The target is a hemerythrin-like domain-containing protein from Rhodospirillales, possibly just one domain of the full protein. The site lies along two of its helices and the stretch connecting them, and a 92-residue minibinder meets it mainly with its second and third helices.

Target sequence: MIPFEKLHRENHEISELAKVLVNLVEDREICDTAICSEIFQRYVDAVTNHFAMNGVHIYPVLLAGSEEEAPSIAKRFLEGEREIKRIFSKYAKKWWRNGLHVGDHGQFLDETREMVDLVWDRVVAESEHLYPAAKKASSN

Starting binder: NKEEFREEFEKLSDEFKKLYNNYLKKSDDDEDDDDDDDDSFNAKLLWELFQRAMDEAADALENFDDDEAEREYGKLMRAGKVLKKLLEKIMQ

Every structure and binding outcome here comes from computer modelling rather than measurement. Replacements are always in the binder, and the residues they touch are the target's. Each mutant is built on the running best and compared with it.

Q: Lys75 forms salt bridges with the target's Glu29 and Asp32, and Val82 rests on Asn23 and Leu24. Would Lys75→Asn with Val82→His tighten or loosen the grip on the target?

A: Loosen it considerably, the model predicts. Asn75 still touches Glu29, but its salt bridges are gone. His82 hydrogen-bonds to Asn23, yet may be too bulky or polar beside Leu24. Either replacement could be responsible.

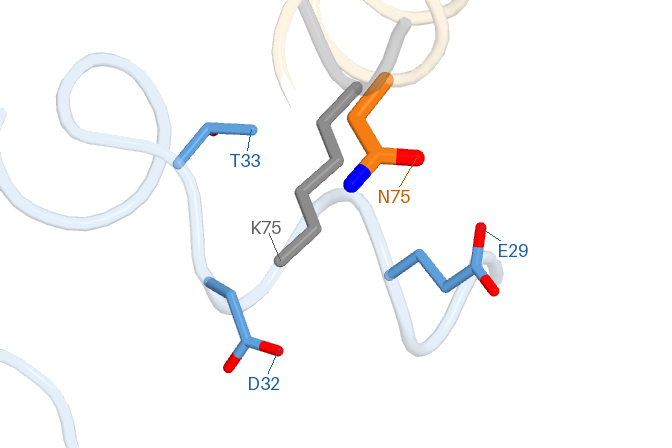
Lys75→Asn beside the target's Glu29, Asp32 and Thr33, with the old side chain gray, the new one orange and target residues blue. Each close-up shows one of several predicted models, with close polar atoms joined by dashes; a bond that most other predictions lack is treated as absent in the text.

Q: Leu46 grazes the target's Val20, while Lys75 pairs with Glu29 and Asp32. Please excuse the basic question, but what does Leu46→Phe with Lys75→Val do to affinity?

A: It leaves predicted affinity about where it was. Phe46 settles on Val20, and Val75 on Glu29 and Ile30. The lysine's salt bridges seem dispensable, which casts suspicion on His82 in the previous mutant.

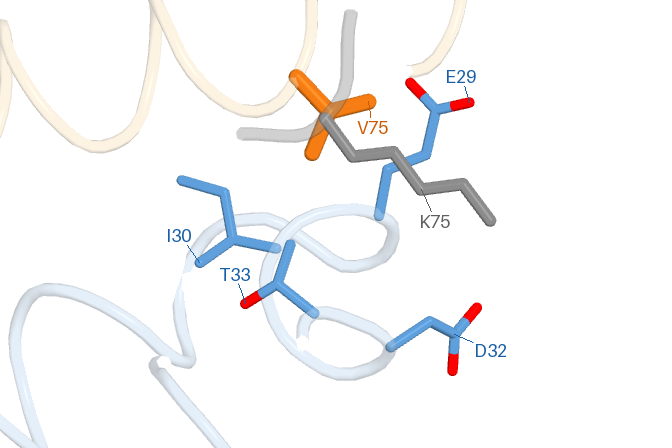
Lys75→Val with the target's Glu29, Ile30, Asp32 and Thr33.

Q: Consider Leu76→Phe with Val82→Phe, where the leucine lies against the target's Thr33 and the valine against Asn23 and Leu24. Does this raise, lower or preserve binding?

A: It lowers predicted binding sharply. Phe76 adds contact with Ile35, but Phe82 leaves the valine's partners for Ile30, which the binder's Ala79 no longer touches. A ring may not fit at 82, though Phe76 could contribute.

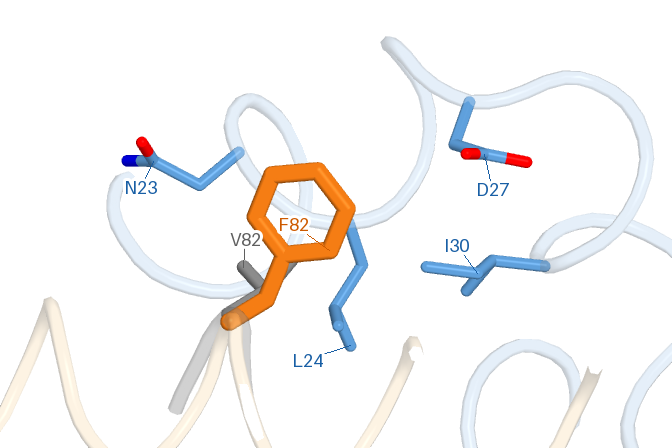
Val82→Phe with the target's Asn23, Leu24, Asp27 and Ile30.

Q: Glu72 has no lasting target contact, whereas Arg78 forms a salt bridge with Asp27 and leans on Ile30. Is binding better after Glu72→Leu and Arg78→Ala, or not?

A: Not better; it is predicted to be worse. Leu72 makes no lasting contact either, and Ala78 keeps only Ile30. The lost salt bridge is the likelier cause.

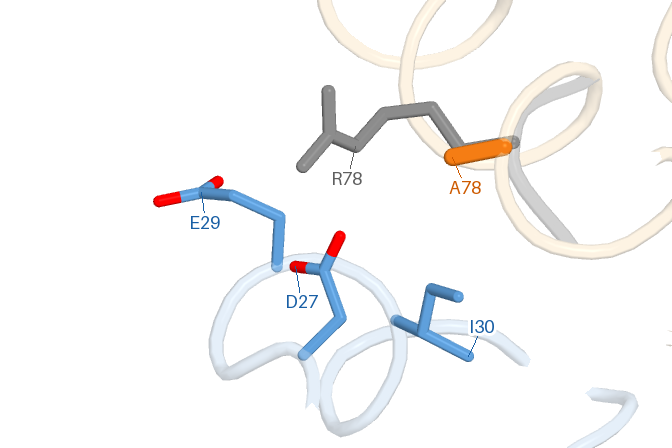
Arg78→Ala with the target's Asp27, Glu29 and Ile30.

Q: Leu45 sits against the target's Glu16 and Leu17. Arg52 pairs with Glu38 but lies near the similarly charged Arg42. Does Leu45→Ser with Arg52→Gln improve binding, or is it a liability?

A: It's a serious liability in the model. Ser45 loses hold of the target, and Gln52 trades the salt bridge for contact with Ile35. Losing the leucine's nonpolar packing plausibly costs a lot, though the replacements aren't separated.

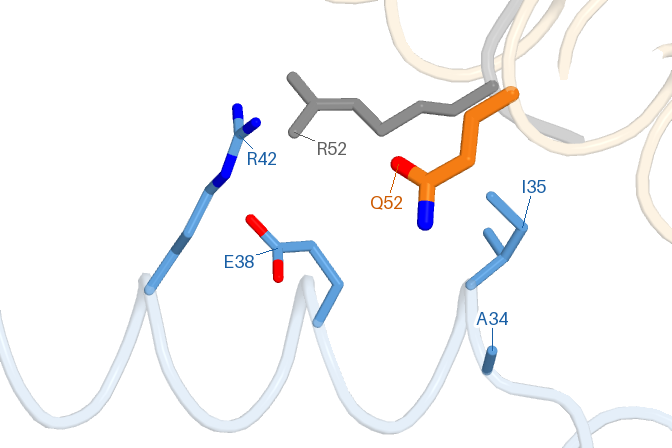
Arg52→Gln with the target's Ala34, Ile35, Glu38 and Arg42.

Q: Leu49 lies on the target's Ile35 and Ile39, and Val82 on Asn23 and Leu24. Would swapping the running best for the Leu49→Thr, Val82→Ile variant improve our hit?

A: No, it's predicted to be a lateral change. Thr49 only brushes the isoleucines, and Ile82 keeps Asn23. Isoleucine, branched like valine, seems to fit where rings may not.

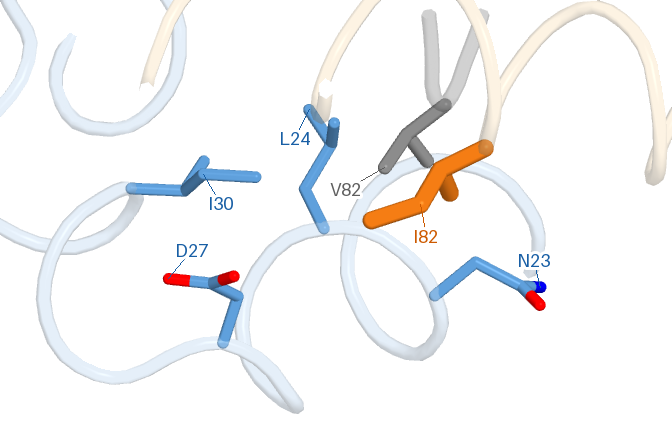
Val82→Ile with the target's Asn23, Leu24, Asp27 and Ile30.

Q: Ser40 makes a backbone hydrogen bond to the target's His12, and Leu86 covers Val20 and Asn23. Would Ser40→Thr with Leu86→Ile tighten or loosen the grip?

A: Neither, the model suggests. Both keep their contacts, as one might expect: a backbone bond needs no particular side chain, and isoleucine is much like leucine.

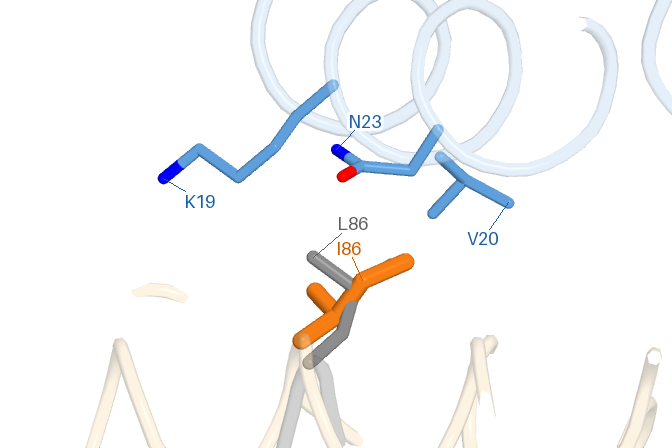
Leu86→Ile with the target's Lys19, Val20 and Asn23.

Q: Phe41 presses against the target's Glu16 and Lys19, and Leu46 just reaches Val20. Another basic question: what does Phe41→Asn with Leu46→Met do to affinity?

A: It greatly reduces predicted affinity. Met46 gains a fuller contact with Val20, but Asn41 has no stable partner. The ring's broad surface is probably what is missed.

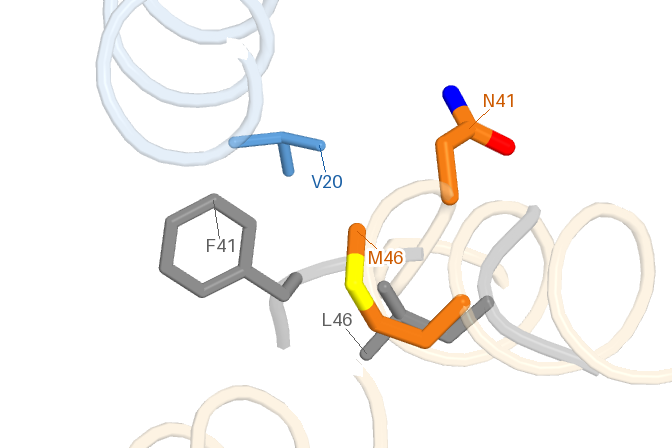
Phe41→Asn and Leu46→Met with the target's Val20, the old binder laid onto the new pose.

Q: Consider Phe41→Leu with Arg78→Glu, replacing the ring on the target's Glu16 and Lys19 and the arginine on Asp27 and Ile30. Does this raise, lower or preserve binding?

A: It lowers computed binding steeply. Leu41 fails to hold the target, so being nonpolar may not suffice there. Glu78 keeps Ile30 but puts negative charge beside Asp27. Both could hurt.

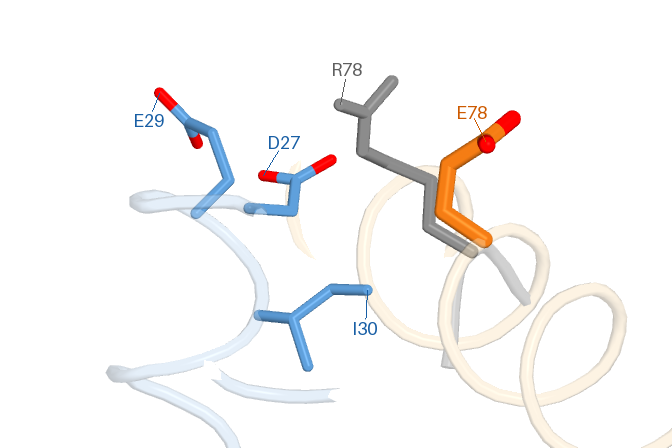
Arg78→Glu with the target's Asp27, Glu29 and Ile30.

Q: Leu46 skims the target's Val20, and Leu86 rests on Val20 and Asn23. Is binding better after Leu46→Lys and Leu86→Glu, or not?

A: No, the prediction is far worse. Lys46 lies against Val20, while Glu86 leaves it and hydrogen-bonds to Asn23. Charged groups prefer water, so placing them around this nonpolar valine is probably costly.

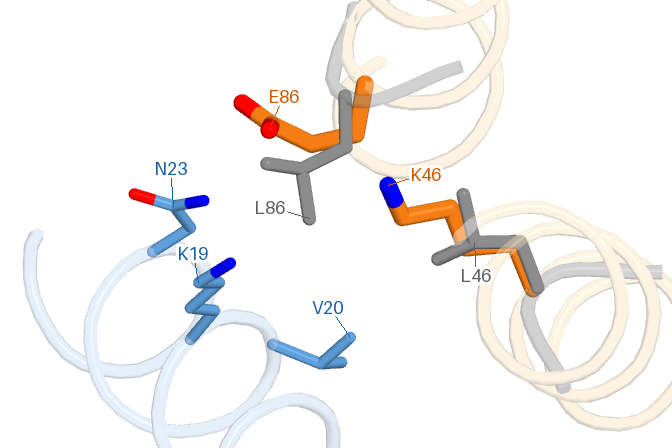
Leu86→Glu and Leu46→Lys with the target's Lys19, Val20 and Asn23.

Q: Arg52 sits between attraction to the target's Glu38 and repulsion from Arg42, and Glu56 grazes Ala34 and Ile35. Does Arg52→Ile with Glu56→Gly improve binding, or is it a liability?

A: Neither; it's modelled as neutral. Ile52 nestles against Ala34, Ile35 and Glu38, and Gly56 drops out of contact. New packing and relief from repulsion may offset the lost salt bridge.

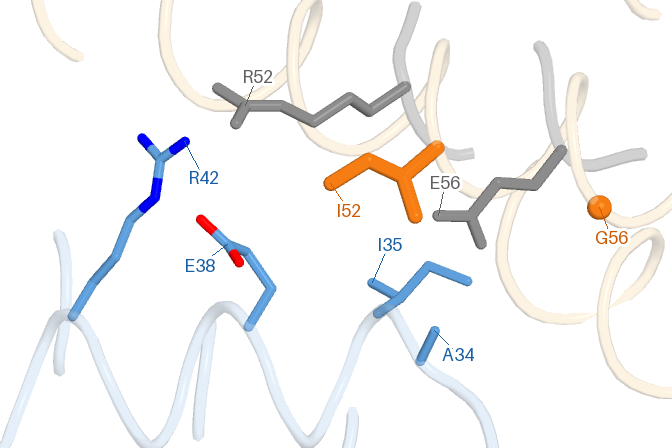
Arg52→Ile and Glu56→Gly with the target's Ala34, Ile35, Glu38 and Arg42.

Q: Arg78 pairs with the target's Asp27, and both it and Ala79 touch Ile30. Would swapping the running best for the Arg78→Leu, Ala79→Asp variant improve our hit?

A: No, it's a major predicted setback. The binder shifts position, Leu78 loses contact, and Asp79 only skims Thr33, Ala34 and Ile35. Removing a positive charge and adding a negative one likely suits this acidic stretch poorly.

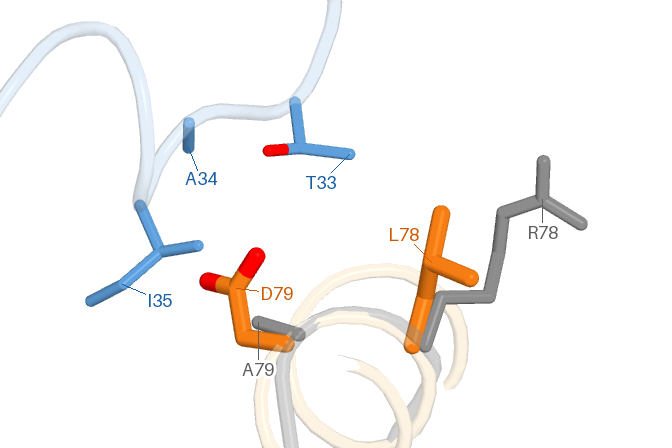
Ala79→Asp and Arg78→Leu with the target's Thr33, Ala34 and Ile35, the old binder laid onto the new pose.

Q: Leu76 touches the target's Thr33, and Ala79 touches Ile30. Would Leu76→Tyr with Ala79→Gly tighten or loosen the grip?

A: Tighten it, by prediction, and this mutant becomes the running best. Tyr76 lies on Thr33 and Ala34 and hydrogen-bonds to the Ala34 backbone. Gly79 makes only light contact with Leu24, Ile30 and Ile35. The new bond may explain the gain, or glycine may let the helix settle closer.

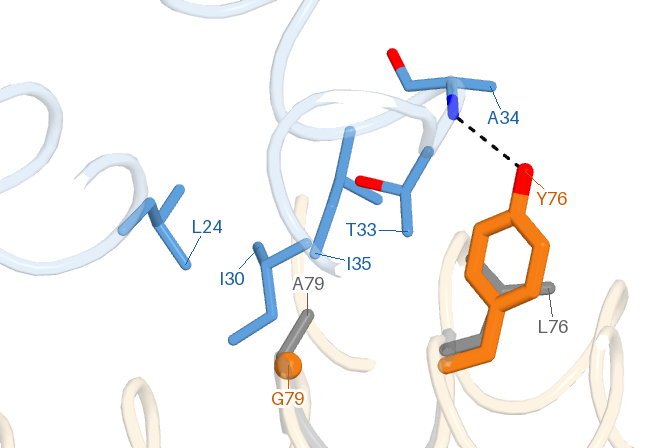
Leu76→Tyr and Ala79→Gly with the target's Leu24, Ile30, Thr33, Ala34 and Ile35.

Q: Phe41 now rests on the target's Glu13, Glu16 and Leu17. Lys75 touches Glu29 and Thr33 and hydrogen-bonds to the Asp32 backbone. Forgive me, but what does Phe41→Leu with Lys75→Leu do to affinity?

A: It reduces predicted affinity substantially. Leu41 again finds no stable contact, while Leu75 keeps the packing but loses the hydrogen bond. Since valine was tolerated at 75, the missing ring is the stronger suspect.

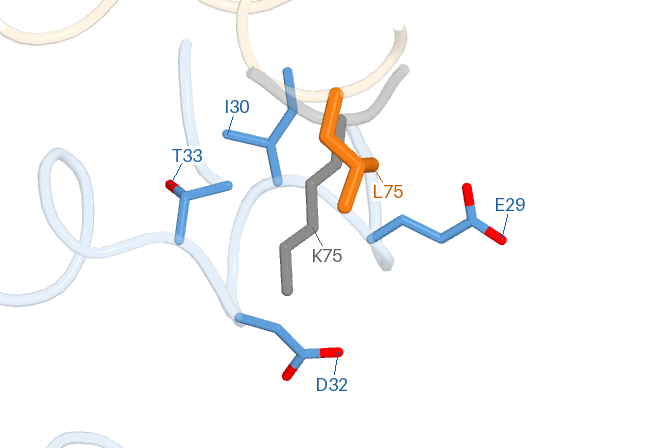
Lys75→Leu with the target's Glu29, Ile30, Asp32 and Thr33.

Q: Consider Asn42→Phe with Arg52→Met. The asparagine hydrogen-bonds to the target's Glu16, and the arginine touches Ile35 and pairs with Glu38. Does this raise, lower or preserve binding?

A: It raises predicted binding, so both replacements join the running best. Phe42 spreads across Glu16, Lys19 and Val20, and Met52 across Ala34, Ile35 and Glu38. Broader packing apparently outweighs the lost polar bonds, helped by the carbon-rich stems of glutamate and lysine.

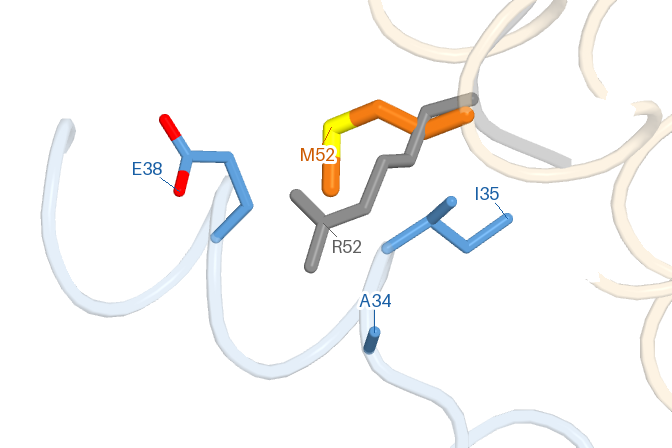
Arg52→Met with the target's Ala34, Ile35 and Glu38.

Q: Phe41 covers the target's Glu13, Glu16 and Leu17, and Phe42 covers Glu16, Lys19 and Val20. Is binding better after Phe41→Tyr and Phe42→Trp, or not?

A: No, it's computed to be worse. Trp42 keeps the same partners, but Tyr41 retains only Glu13. Its hydroxyl may fit badly near Leu17, although the larger tryptophan could also be crowding it.

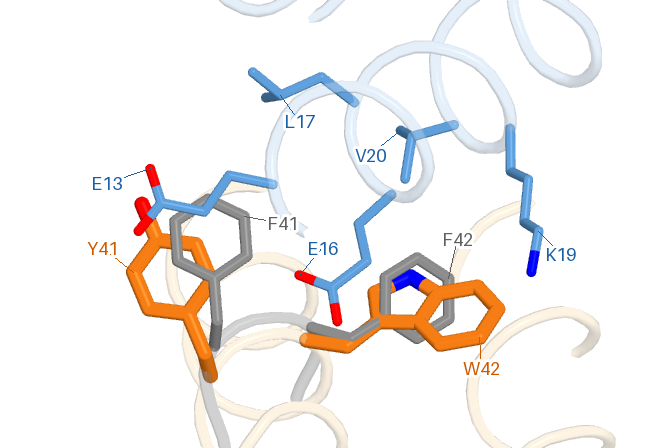
Phe42→Trp and Phe41→Tyr with the target's Glu13, Glu16, Leu17, Lys19 and Val20.

Q: Met52 lies along the target's Ala34, Ile35 and Glu38, and Lys75 against Glu29. Does Met52→Gln with Lys75→Arg improve binding, or is it a liability?

A: Neither, as far as the model can tell. Gln52 keeps just Ile35, while Arg75 takes over a salt bridge to Glu29 from the binder's Arg78. This tolerance at 52 hints that Phe42 drove the earlier gain, and Ser45 the earlier loss.

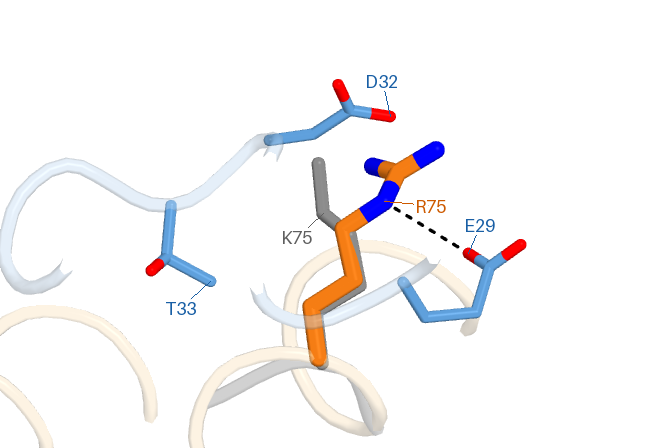
Lys75→Arg with the target's Glu29, Asp32 and Thr33.

Q: Lys75 touches the target's Glu29, while Arg78 pairs with Asp27 and Glu29 and leans on Ile30. Would swapping the running best for the Lys75→Arg, Arg78→Lys variant improve our hit?

A: No, predicted binding hardly moves. Both positions keep their partners, salt bridges included. Position 78 seems to need positive charge more than arginine itself.

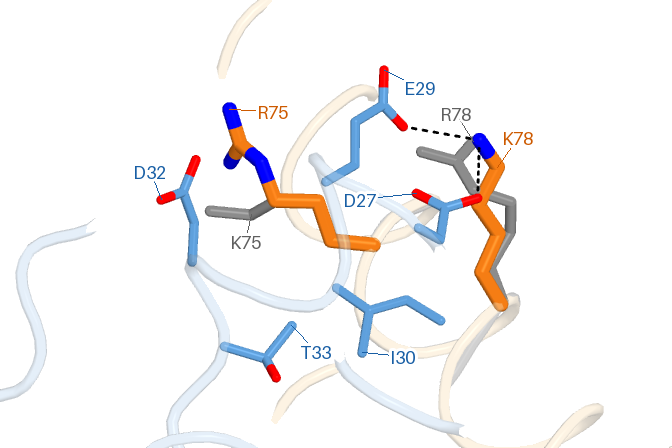
Arg78→Lys and Lys75→Arg with the target's Asp27, Glu29, Ile30, Asp32 and Thr33.

Q: Tyr76 touches the target's Thr33 and hydrogen-bonds to the Ala34 backbone, and Arg78 pairs with Asp27 and Glu29. Would Tyr76→Phe with Arg78→Asp tighten or loosen the grip?

A: Loosen it a great deal, the model predicts. Without the hydroxyl, Phe76 holds only Thr33. Asp78 still touches Ile30, but faces Asp27 with a like charge. The charge reversal probably hurts, and the lost hydrogen bond may too.

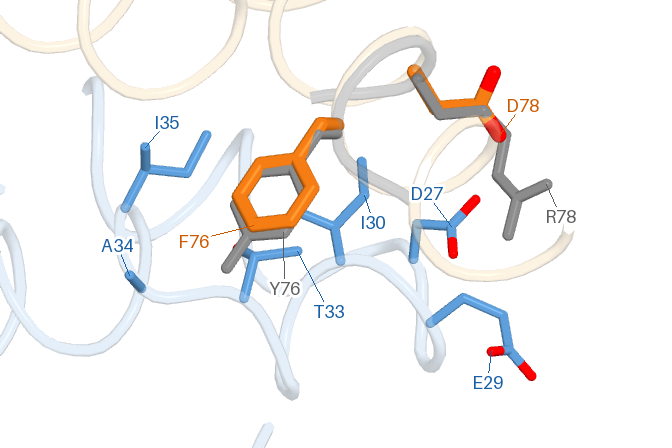
Arg78→Asp and Tyr76→Phe with the target's Asp27, Glu29, Ile30, Thr33, Ala34 and Ile35.

The best design overall carries Asn42→Phe, Arg52→Met, Leu76→Tyr and Ala79→Gly. It is predicted to bind better than the start, and its interface is modelled with confidence.

Final binder: NKEEFREEFEKLSDEFKKLYNNYLKKSDDDEDDDDDDDDSFFAKLLWELFQMAMDEAADALENFDDDEAEREYGKYMRGGKVLKKLLEKIMQ

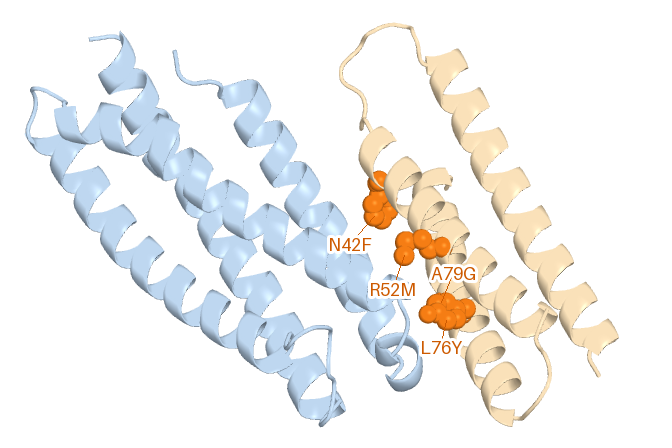
The whole final complex, with the target pale blue, the binder pale orange and the side chains that differ from the start as orange spheres.

So what does this target want? With the caution that replacements always came in pairs, the predictions favor nonpolar packing from the binder's second helix: phenylalanine at 41 and 42, over the target's Glu13 to Val20, and leucine at 45, against Leu17. On the third helix they favor arginine or lysine at 78, facing the target's Asp27 and Glu29, and tyrosine at 76, reaching the Ala34 backbone, with glycine alongside at 79. Valine or isoleucine suits 82, by the target's Asn23, and leucine or isoleucine suits 86, over Val20. Binder positions 49, 52 and 75 look more forgiving.

The predictions argue against giving up the binder's Phe41, shrinking Leu45 to serine, putting a ring at 82 or placing charges around the target's Val20. They also disfavor removing the positive charge at 78, or bringing an acid at 78 or 79 up to the target's acidic stretch.